Q: The target is Stress-response A/B barrel domain-containing protein: MIRHILLIKFKDSSPASEINKLKGLFESMPEKVEGVQSVEWGINDSPEGKNKDYTHSVLMTFKDEVGRQNYLPHVEHDALKEVFRPLLEDIVVFDYTF

The starting nanobody, numbered sequentially along its chain, is: QVQLQESGGGLVQPGGSLRLSCAASGFTDENDQDSWVRQAPGEGREWVSAIYLRDGSTYYADSVKGRFTIARDNVKNTLYLLMDSLKSDDTAVYYCARDVYSASTIQGDMIWGQGTQVTVSS

A model of the two together, with the target as the first chain:
């Protein structure tokens, strides 16, 4: 399986309603895209203050590399990116196979 | 900026072979990923094959596995798709695409070529 991890810093101007729309789009991917096994949306609650202004996380699991390759050019992923890109200040992407 | 141009499409009989080429211009990052995607008339996009530039790992959709081979010439900055045992179902416009590491803020932010037509017909 493949873990696809996003740590997200939103622009200060990003509307909460658009962030919630993005959450819904991410959470819908297992139903819409073959090979996307699960998605988890998280908000930083670490008391240590070491999140470096990355406030949100997405943890996506692909069945295998074919699942990841199917997701990348998928039209549902394109639709998600249209909502995501204007909200985004910075992102860390970390993938690993397990 | 990276630009991609496909060539090598054409008309071929069932069971025949073709080699598609995709010439890239501009900078190539070792973290880039190249892929072939096809679109048949009236259908959505279908991912066909991918190659990771860093380690040369290759992946194929089940519909083409064992018949198609993806390869890359890093010196010429050219991507290939060798297509053998072609079937009528392989008829489509074939696009090359690159997930450009340095130009993207979101994984899967691809640069697309213009496409080359492959027609498998007797």
């Amino acid at each position: 399986m493949i873990r696809h991890i996003l740590l997200i810093k939103f622009k200060d101007s990003s509307p909460a309603s658009e962030i919630n729309k993005l959450k819904g789009l991410f959470e819908s991917m297992p139903e819409k895209v073959e090979g996307v096994q699960s998605v988890e949306w998280g908000i930083n609650d670490s008391p240590e203050g070491k999140n470096k202004d990355y406030t949100h996380s997405v943890l996506m699991t692909f069945k295998d590399e074919v699942g990841r390759q199917n997701y990348l050019p998928h039209v549902e992923h394109d639709a998600l990116k249209e909502v995501f890109r204007p909200l985004l200040e910075d992102i860390v992407v970390f993938d690993y196979t397990f | 900026q990276v630009q991609l141009q496909e060539s090598g499409g054409g008309l071929v009989q069932p069971g025949g072979s073709l080699r598609l080429s995709c010439a890239a211009s501009g900078f190539t990052d070792e973290n880039d990923q190249d892929s072939w995607v096809r679109q048949a008339p009236g259908e959505g996009r279908e991912w066909v094959s991918a190659i990771y530039l860093r380690d040369g790992s290759t992946y194929y959709a089940d519909s083409v596995k064992g018949r198609f081979t993806i390869a890359r010439d890093n010196v010429k900055n050219t991507l290939y798709l060798l297509m053998d045992s072609l079937k009528s179902d392989d008829t489509a416009v074939y696009y090359c695409a690159r997930d450009v590491y340095s130009a993207s803020t979101i994984q899967g932010d691809m640069i697309w070529g213009q496409g080359t037509q492959v027609t498998v017909s007797s």

A: Every structure and binding effect here, however plausible, is computed rather than measured.

Q: Binder Y52 hydrogen-bonds to target E65, R68 and Q69, and binder I106 lies against target K81, F84, R85 and L88. Would Y52W/I106R lose grip?

A: Yes, its predicted grip loosens greatly, and no reliable pose emerges. Extra bulk at 52 or a positive charge beside K81 and R85 could be responsible. The start remains our reference.

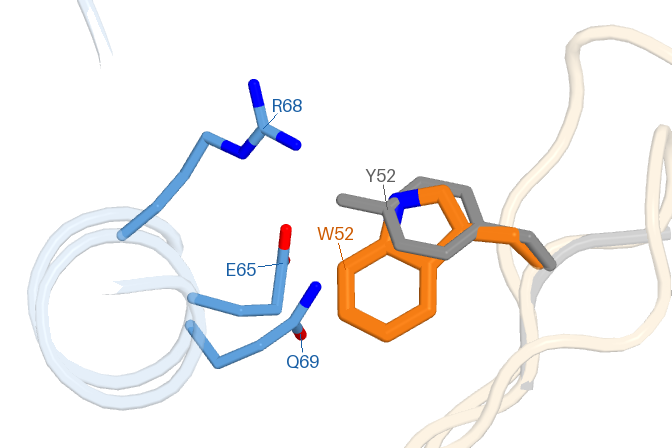
Y52W overlaid on the reference pose, with the old side chain gray, the new one orange, and target E65, R68 and Q69 blue. Only one of the repeated predictions is pictured each time, with dashes for its possible hydrogen bonds; the discussion ignores those that don't recur across predictions.

Q: Near I106 in CDR3, the backbone of G108 hydrogen-bonds to target K81. Is I106V/G108D a stronger or weaker binder?

A: Much weaker in the prediction, with no dependable placement. The loop may need glycine's flexibility, though the shorter valine could also cost packing.

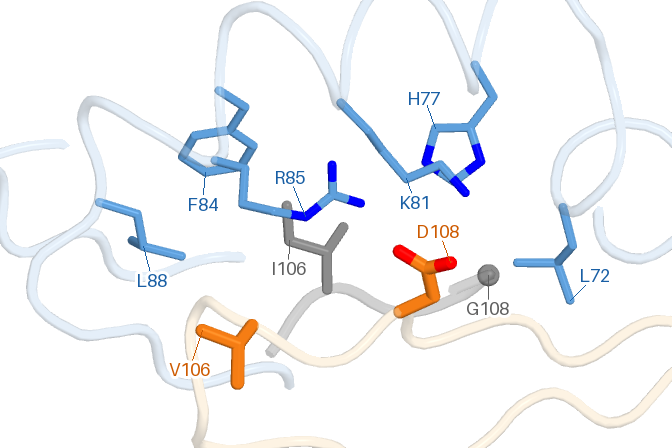
I106V/G108D overlaid on the reference pose, near target K81, F84, R85 and L88.

Q: Binder Q33, in CDR1, hydrogen-bonds to target Q69. Does Q33L/I106Y favour or disfavour complex formation?

A: Formation is predicted to be strongly disfavoured, and the geometry is uncertain. Leucine cannot make that hydrogen bond, and tyrosine may be too large for isoleucine's place.

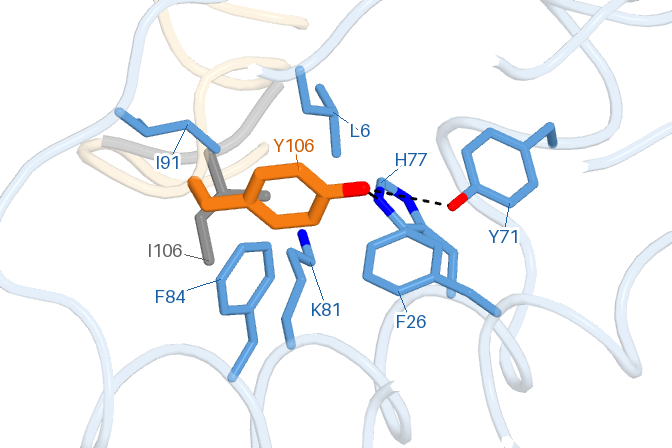
I106Y with target H77, K81, F84 and I91.

Q: Binder I106 and G108 both contact target K81. Any binding benefit from I106Y/G108M?

A: None. It's a serious predicted liability, without a trustworthy pose. Two larger side chains may crowd this stretch of CDR3.

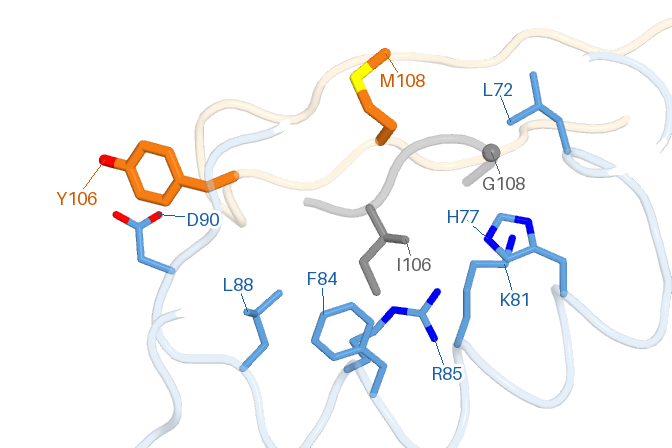
I106Y/G108M overlaid on the reference pose, near target K81, F84 and R85.

Q: In CDR2, A50 rests against target Q69, one of Y52's hydrogen-bond partners. Should I expect A50S/Y52L to boost binding?

A: Yes, a boost is predicted. S50 keeps the packing and adds a hydrogen bond to Q69, which L52 only grazes. The small hydroxyl may offset tyrosine's lost bonds, though neither change is isolated. This becomes the reference.

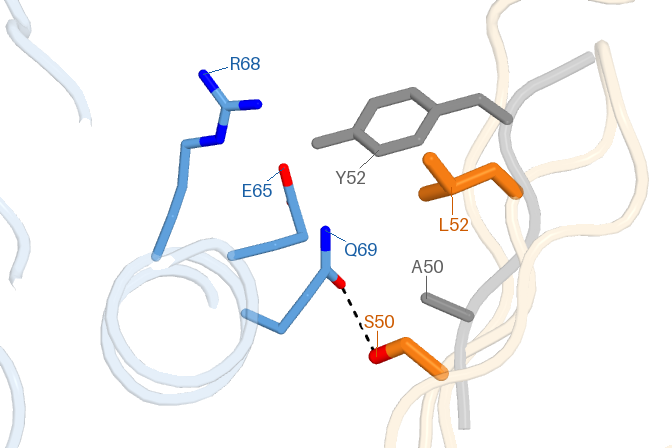
A50S/Y52L with target E65, R68 and Q69.

Q: Both of those residues meet target Q69. If we make S50I/L52F, do we lose affinity?

A: Yes, computed affinity falls sharply, leaving no clear pose. Isoleucine removes the hydroxyl, and both larger residues may crowd the target helix carrying Q69.

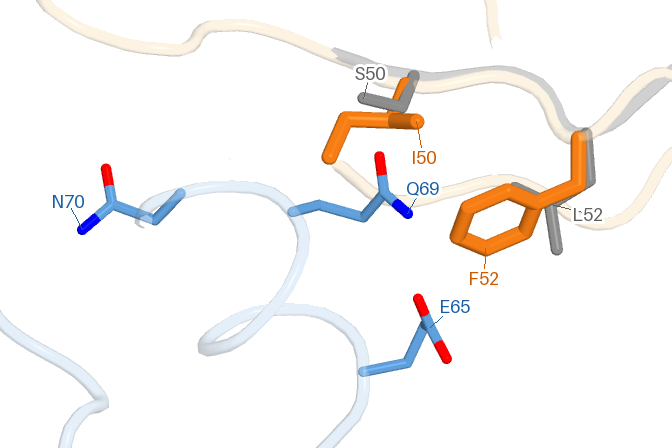
S50I/L52F overlaid on the reference pose, near target E65, Q69 and N70.

Q: Binder S50 bonds to target Q69, while T105 in CDR3 has no lasting target contact. Would S50A/T105D loosen the grip?

A: Yes, the modelled grip loosens. A50 still touches Q69 but loses the hydrogen bond, and D105 finds no steady partner. The missing hydroxyl seems the likelier cause.

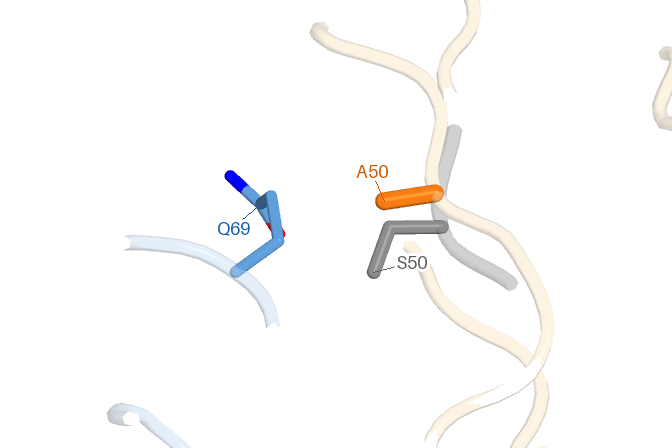
S50A with target Q69.

Q: Binder Q107 skims target H77, K81 and R85. Is S50D/Q107W, which also replaces that serine, stronger or weaker than the reference?

A: Far weaker, by prediction, and its placement is unreliable. Aspartate may be costly to bury against Q69, and tryptophan may not fit the loop.

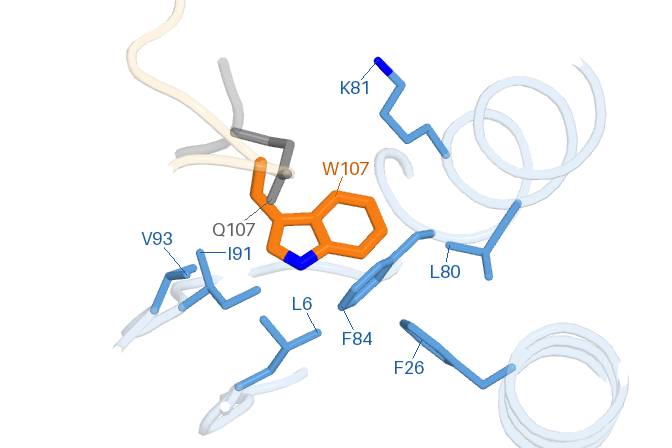
Q107W with target L80, K81, F84 and I91.

Q: Binder Q33 still bonds to target Q69, and Q107 has only those light contacts. Is complex formation favoured by Q33N/Q107D?

A: Favoured, according to the prediction, making this the reference. N33 only brushes Q69, D107 lightly touches target K81 and R85, and binder I106 regains packing against target F84. A negative charge plausibly suits those two basic residues.

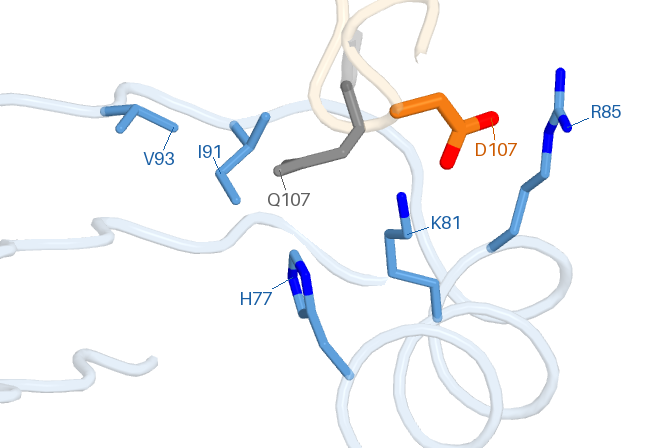
Q107D with target H77, K81 and R85.

Q: Binder L52 grazes target Q69, and I106 now sits against target F84, L88 and I91. Any benefit from L52Q/I106W?

A: None, it's a predicted liability. Q52 skims target E65, R68 and Q69, while W106 meets L80, K81, F84 and I91. Losing L88 might matter, but the contacts don't clearly explain the decline.

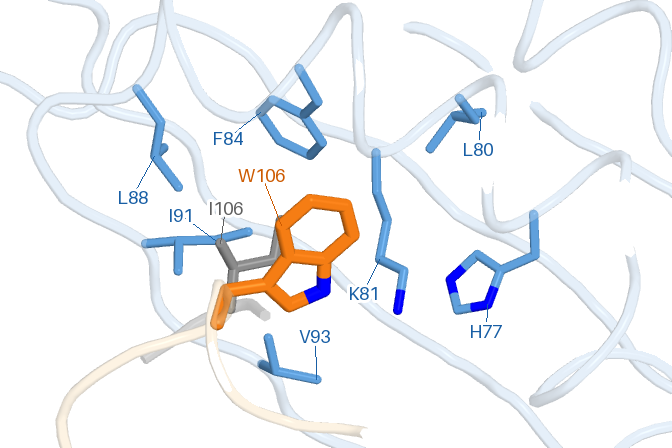
I106W with target L80, K81, F84, L88 and I91.

Q: S35 in CDR1 just reaches target Q69, the partner of binder S50. Should I expect a boost from S35N/S50L?

A: No, expect a steep decline, with no convincing pose. Leucine probably hurts by replacing a small hydrogen-bonding group with nonpolar bulk, though N35 may contribute.

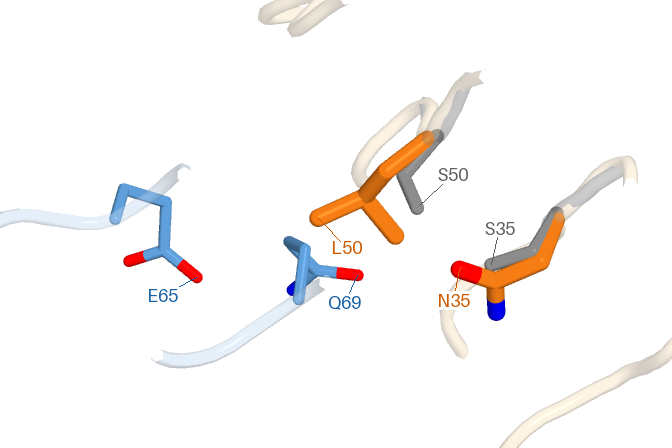
S35N/S50L overlaid on the reference pose, near target E65 and Q69.

Q: Y59 in CDR2 leans on target E65 and V66, and I106 on the hydrophobic patch around target L88. Does Y59L/I106L cost affinity?

A: Yes, predicted affinity falls a long way. L59 contacts target E65 and Q69 but loses V66, and L106 holds no steady contact. Shape therefore seems to matter as well as hydrophobicity.

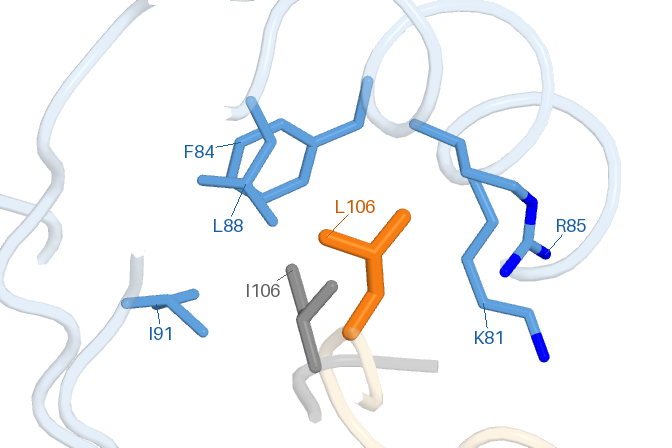
I106L with target F84, L88 and I91.

Q: Binder S35 hardly reaches target Q69, and T105 lacks a stable partner. Would S35R/T105D lose grip?

A: No, its predicted grip tightens, and it becomes the reference. R35 lies against target P73, D105 stays unengaged, and binder I106 loses target I91. Arginine's long side chain may supply useful packing.

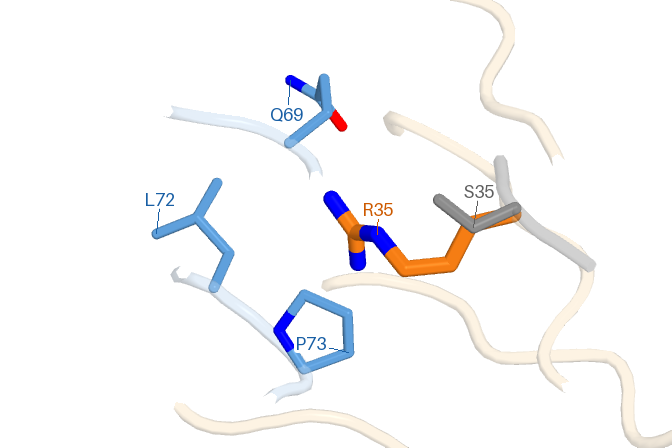
S35R with target Q69, L72 and P73.

Q: D99 in CDR3 makes no persistent contact, whereas S50 bonds to target Q69. Is S50A/D99Y stronger or weaker?

A: Much weaker as modelled, with no settled pose. Losing serine's hydrogen bond is again a suspect, but this pair cannot separate out tyrosine's effect.

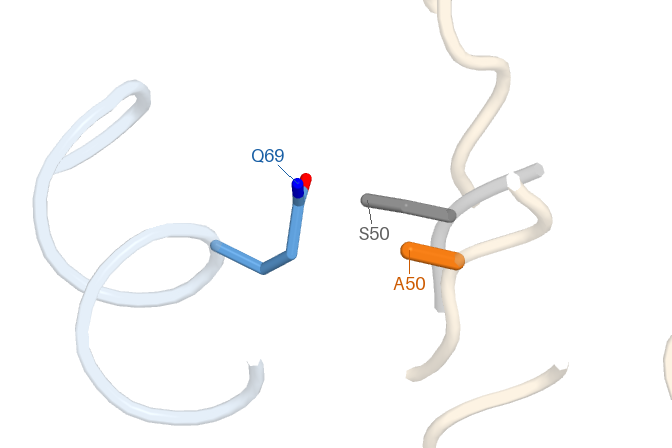
S50A with target Q69.

Q: With binder S50 on target Q69 and I106 on target L88, does S50R/I106P favour the complex?

A: It is heavily disfavoured in the prediction, and its contacts are unresolved. Arginine probably overfills serine's space, while proline may distort CDR3.

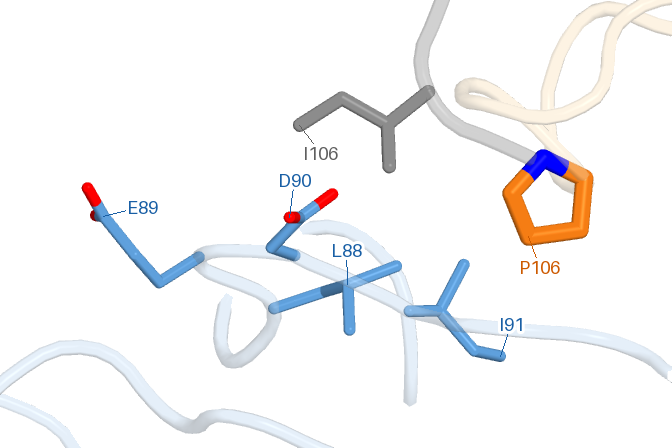
I106P overlaid on the reference pose, near target L88, E89, D90 and I91.

Q: Binder R35 rests on target P73, and L52 now on target E65. Any benefit from R35T/L52A?

A: None, it's a large predicted liability. Neither shorter residue keeps a steady contact. Gains elsewhere, against target Q69 and I91, apparently fail to compensate.

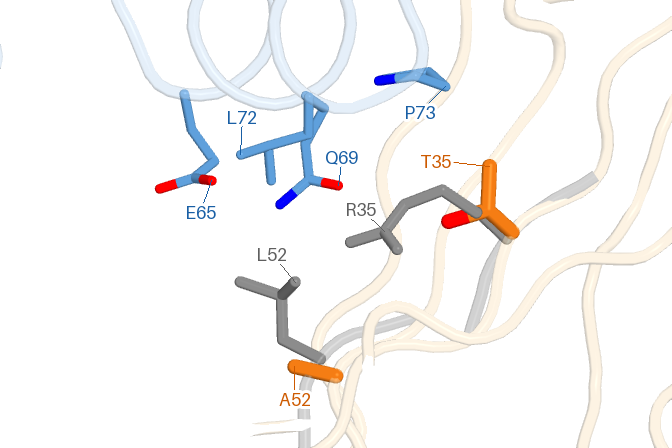
R35T/L52A with target E65, Q69, L72 and P73.

Q: Binder R35 has that P73 contact, and D99 has no regular partner. Should I expect R35S/D99Y to boost binding?

A: Yes, a boost is expected, and this becomes the reference. S35 has no steady contact, but Y99 presses against target L72 and hydrogen-bonds to K81. Binder G108 adds a backbone bond to target R85. Tyrosine's ring and hydroxyl plausibly suit this mixed surface, suggesting that S50A drove the decline of S50A/D99Y, although position 35 also differs.

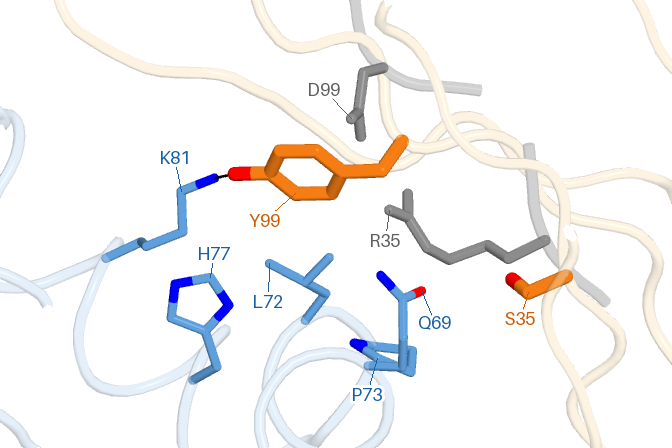
R35S/D99Y with target L72, P73 and K81.

Q: Binder N33 brushes target Q69 and L72, and S50 still bonds to Q69. If we make N33Q/S50Y, do we lose affinity?

A: Yes, computed affinity drops steeply, without a credible pose. Earlier references accommodate Q33, so the bulky ring at 50 is the likelier problem.

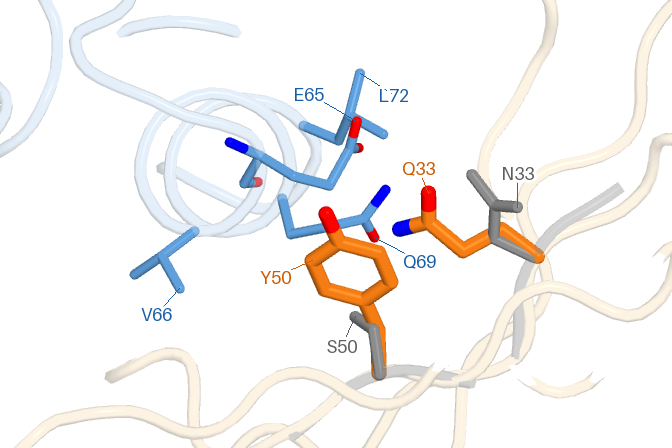
N33Q/S50Y overlaid on the reference pose, near target E65, V66, Q69 and L72.

Q: Binder N33 has those faint contacts, and Y59 covers target E65 and V66. Would N33L/Y59R lose grip?

A: Yes, the predicted grip loosens greatly, and the pose is doubtful. Arginine could in principle pair with E65, but losing the aromatic packing, or the polar group at 33, may cost more.

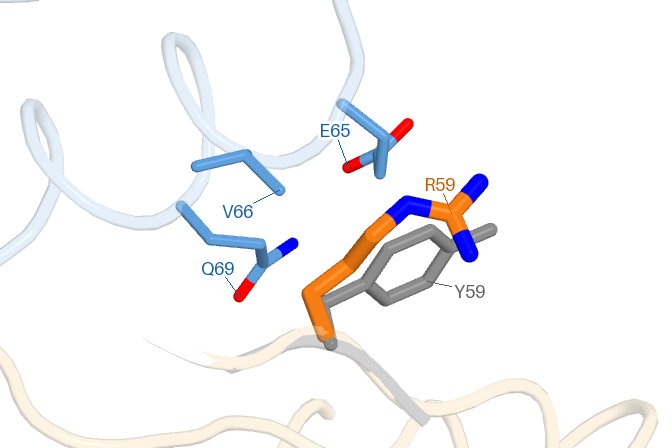
Y59R overlaid on the reference pose, near target E65, V66 and Q69.

Q: Which design is best overall?

A: The one carrying Q33N/A50S/Y52L/D99Y/T105D/Q107D, with position 35 back at serine. It has a confidently modelled interface and is predicted to bind far better than the start: QVQLQESGGGLVQPGGSLRLSCAASGFTDENDNDSWVRQAPGEGREWVSSILLRDGSTYYADSVKGRFTIARDNVKNTLYLLMDSLKSDDTAVYYCARYVYSASDIDGDMIWGQGTQVTVSS

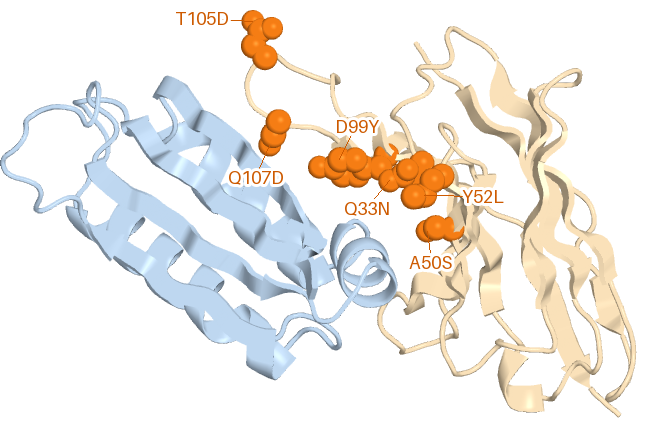
The whole final complex, with the target pale blue, the binder pale orange, and side chains that differ from the start as orange spheres.

Q: What does this target want from a binder?

A: The predictions favour hydrophobic packing around target L72 and P73. Binder V37, W47, M110 and W112 surround the proline, while R45 bonds to its backbone and forms a salt bridge with target D78. These binder positions are never varied, so their importance is inferred from contacts alone.

Along the helix bearing target E65, V66 and Q69, the predictions favour a small hydrogen-bonding serine at binder position 50 and tyrosine at 59. Facing target K81 and R85, they favour an acidic CDR3, with D107 and D109 forming salt bridges and G108 offering its backbone. Binder Y99 spans target L72 and K81, and binder I106 covers target L88.

They argue against bulk, charge or loss of the hydroxyl at 50, a side chain at 108, and replacing I106 or Y59. Because the changes come in pairs, each single-position preference remains an inference.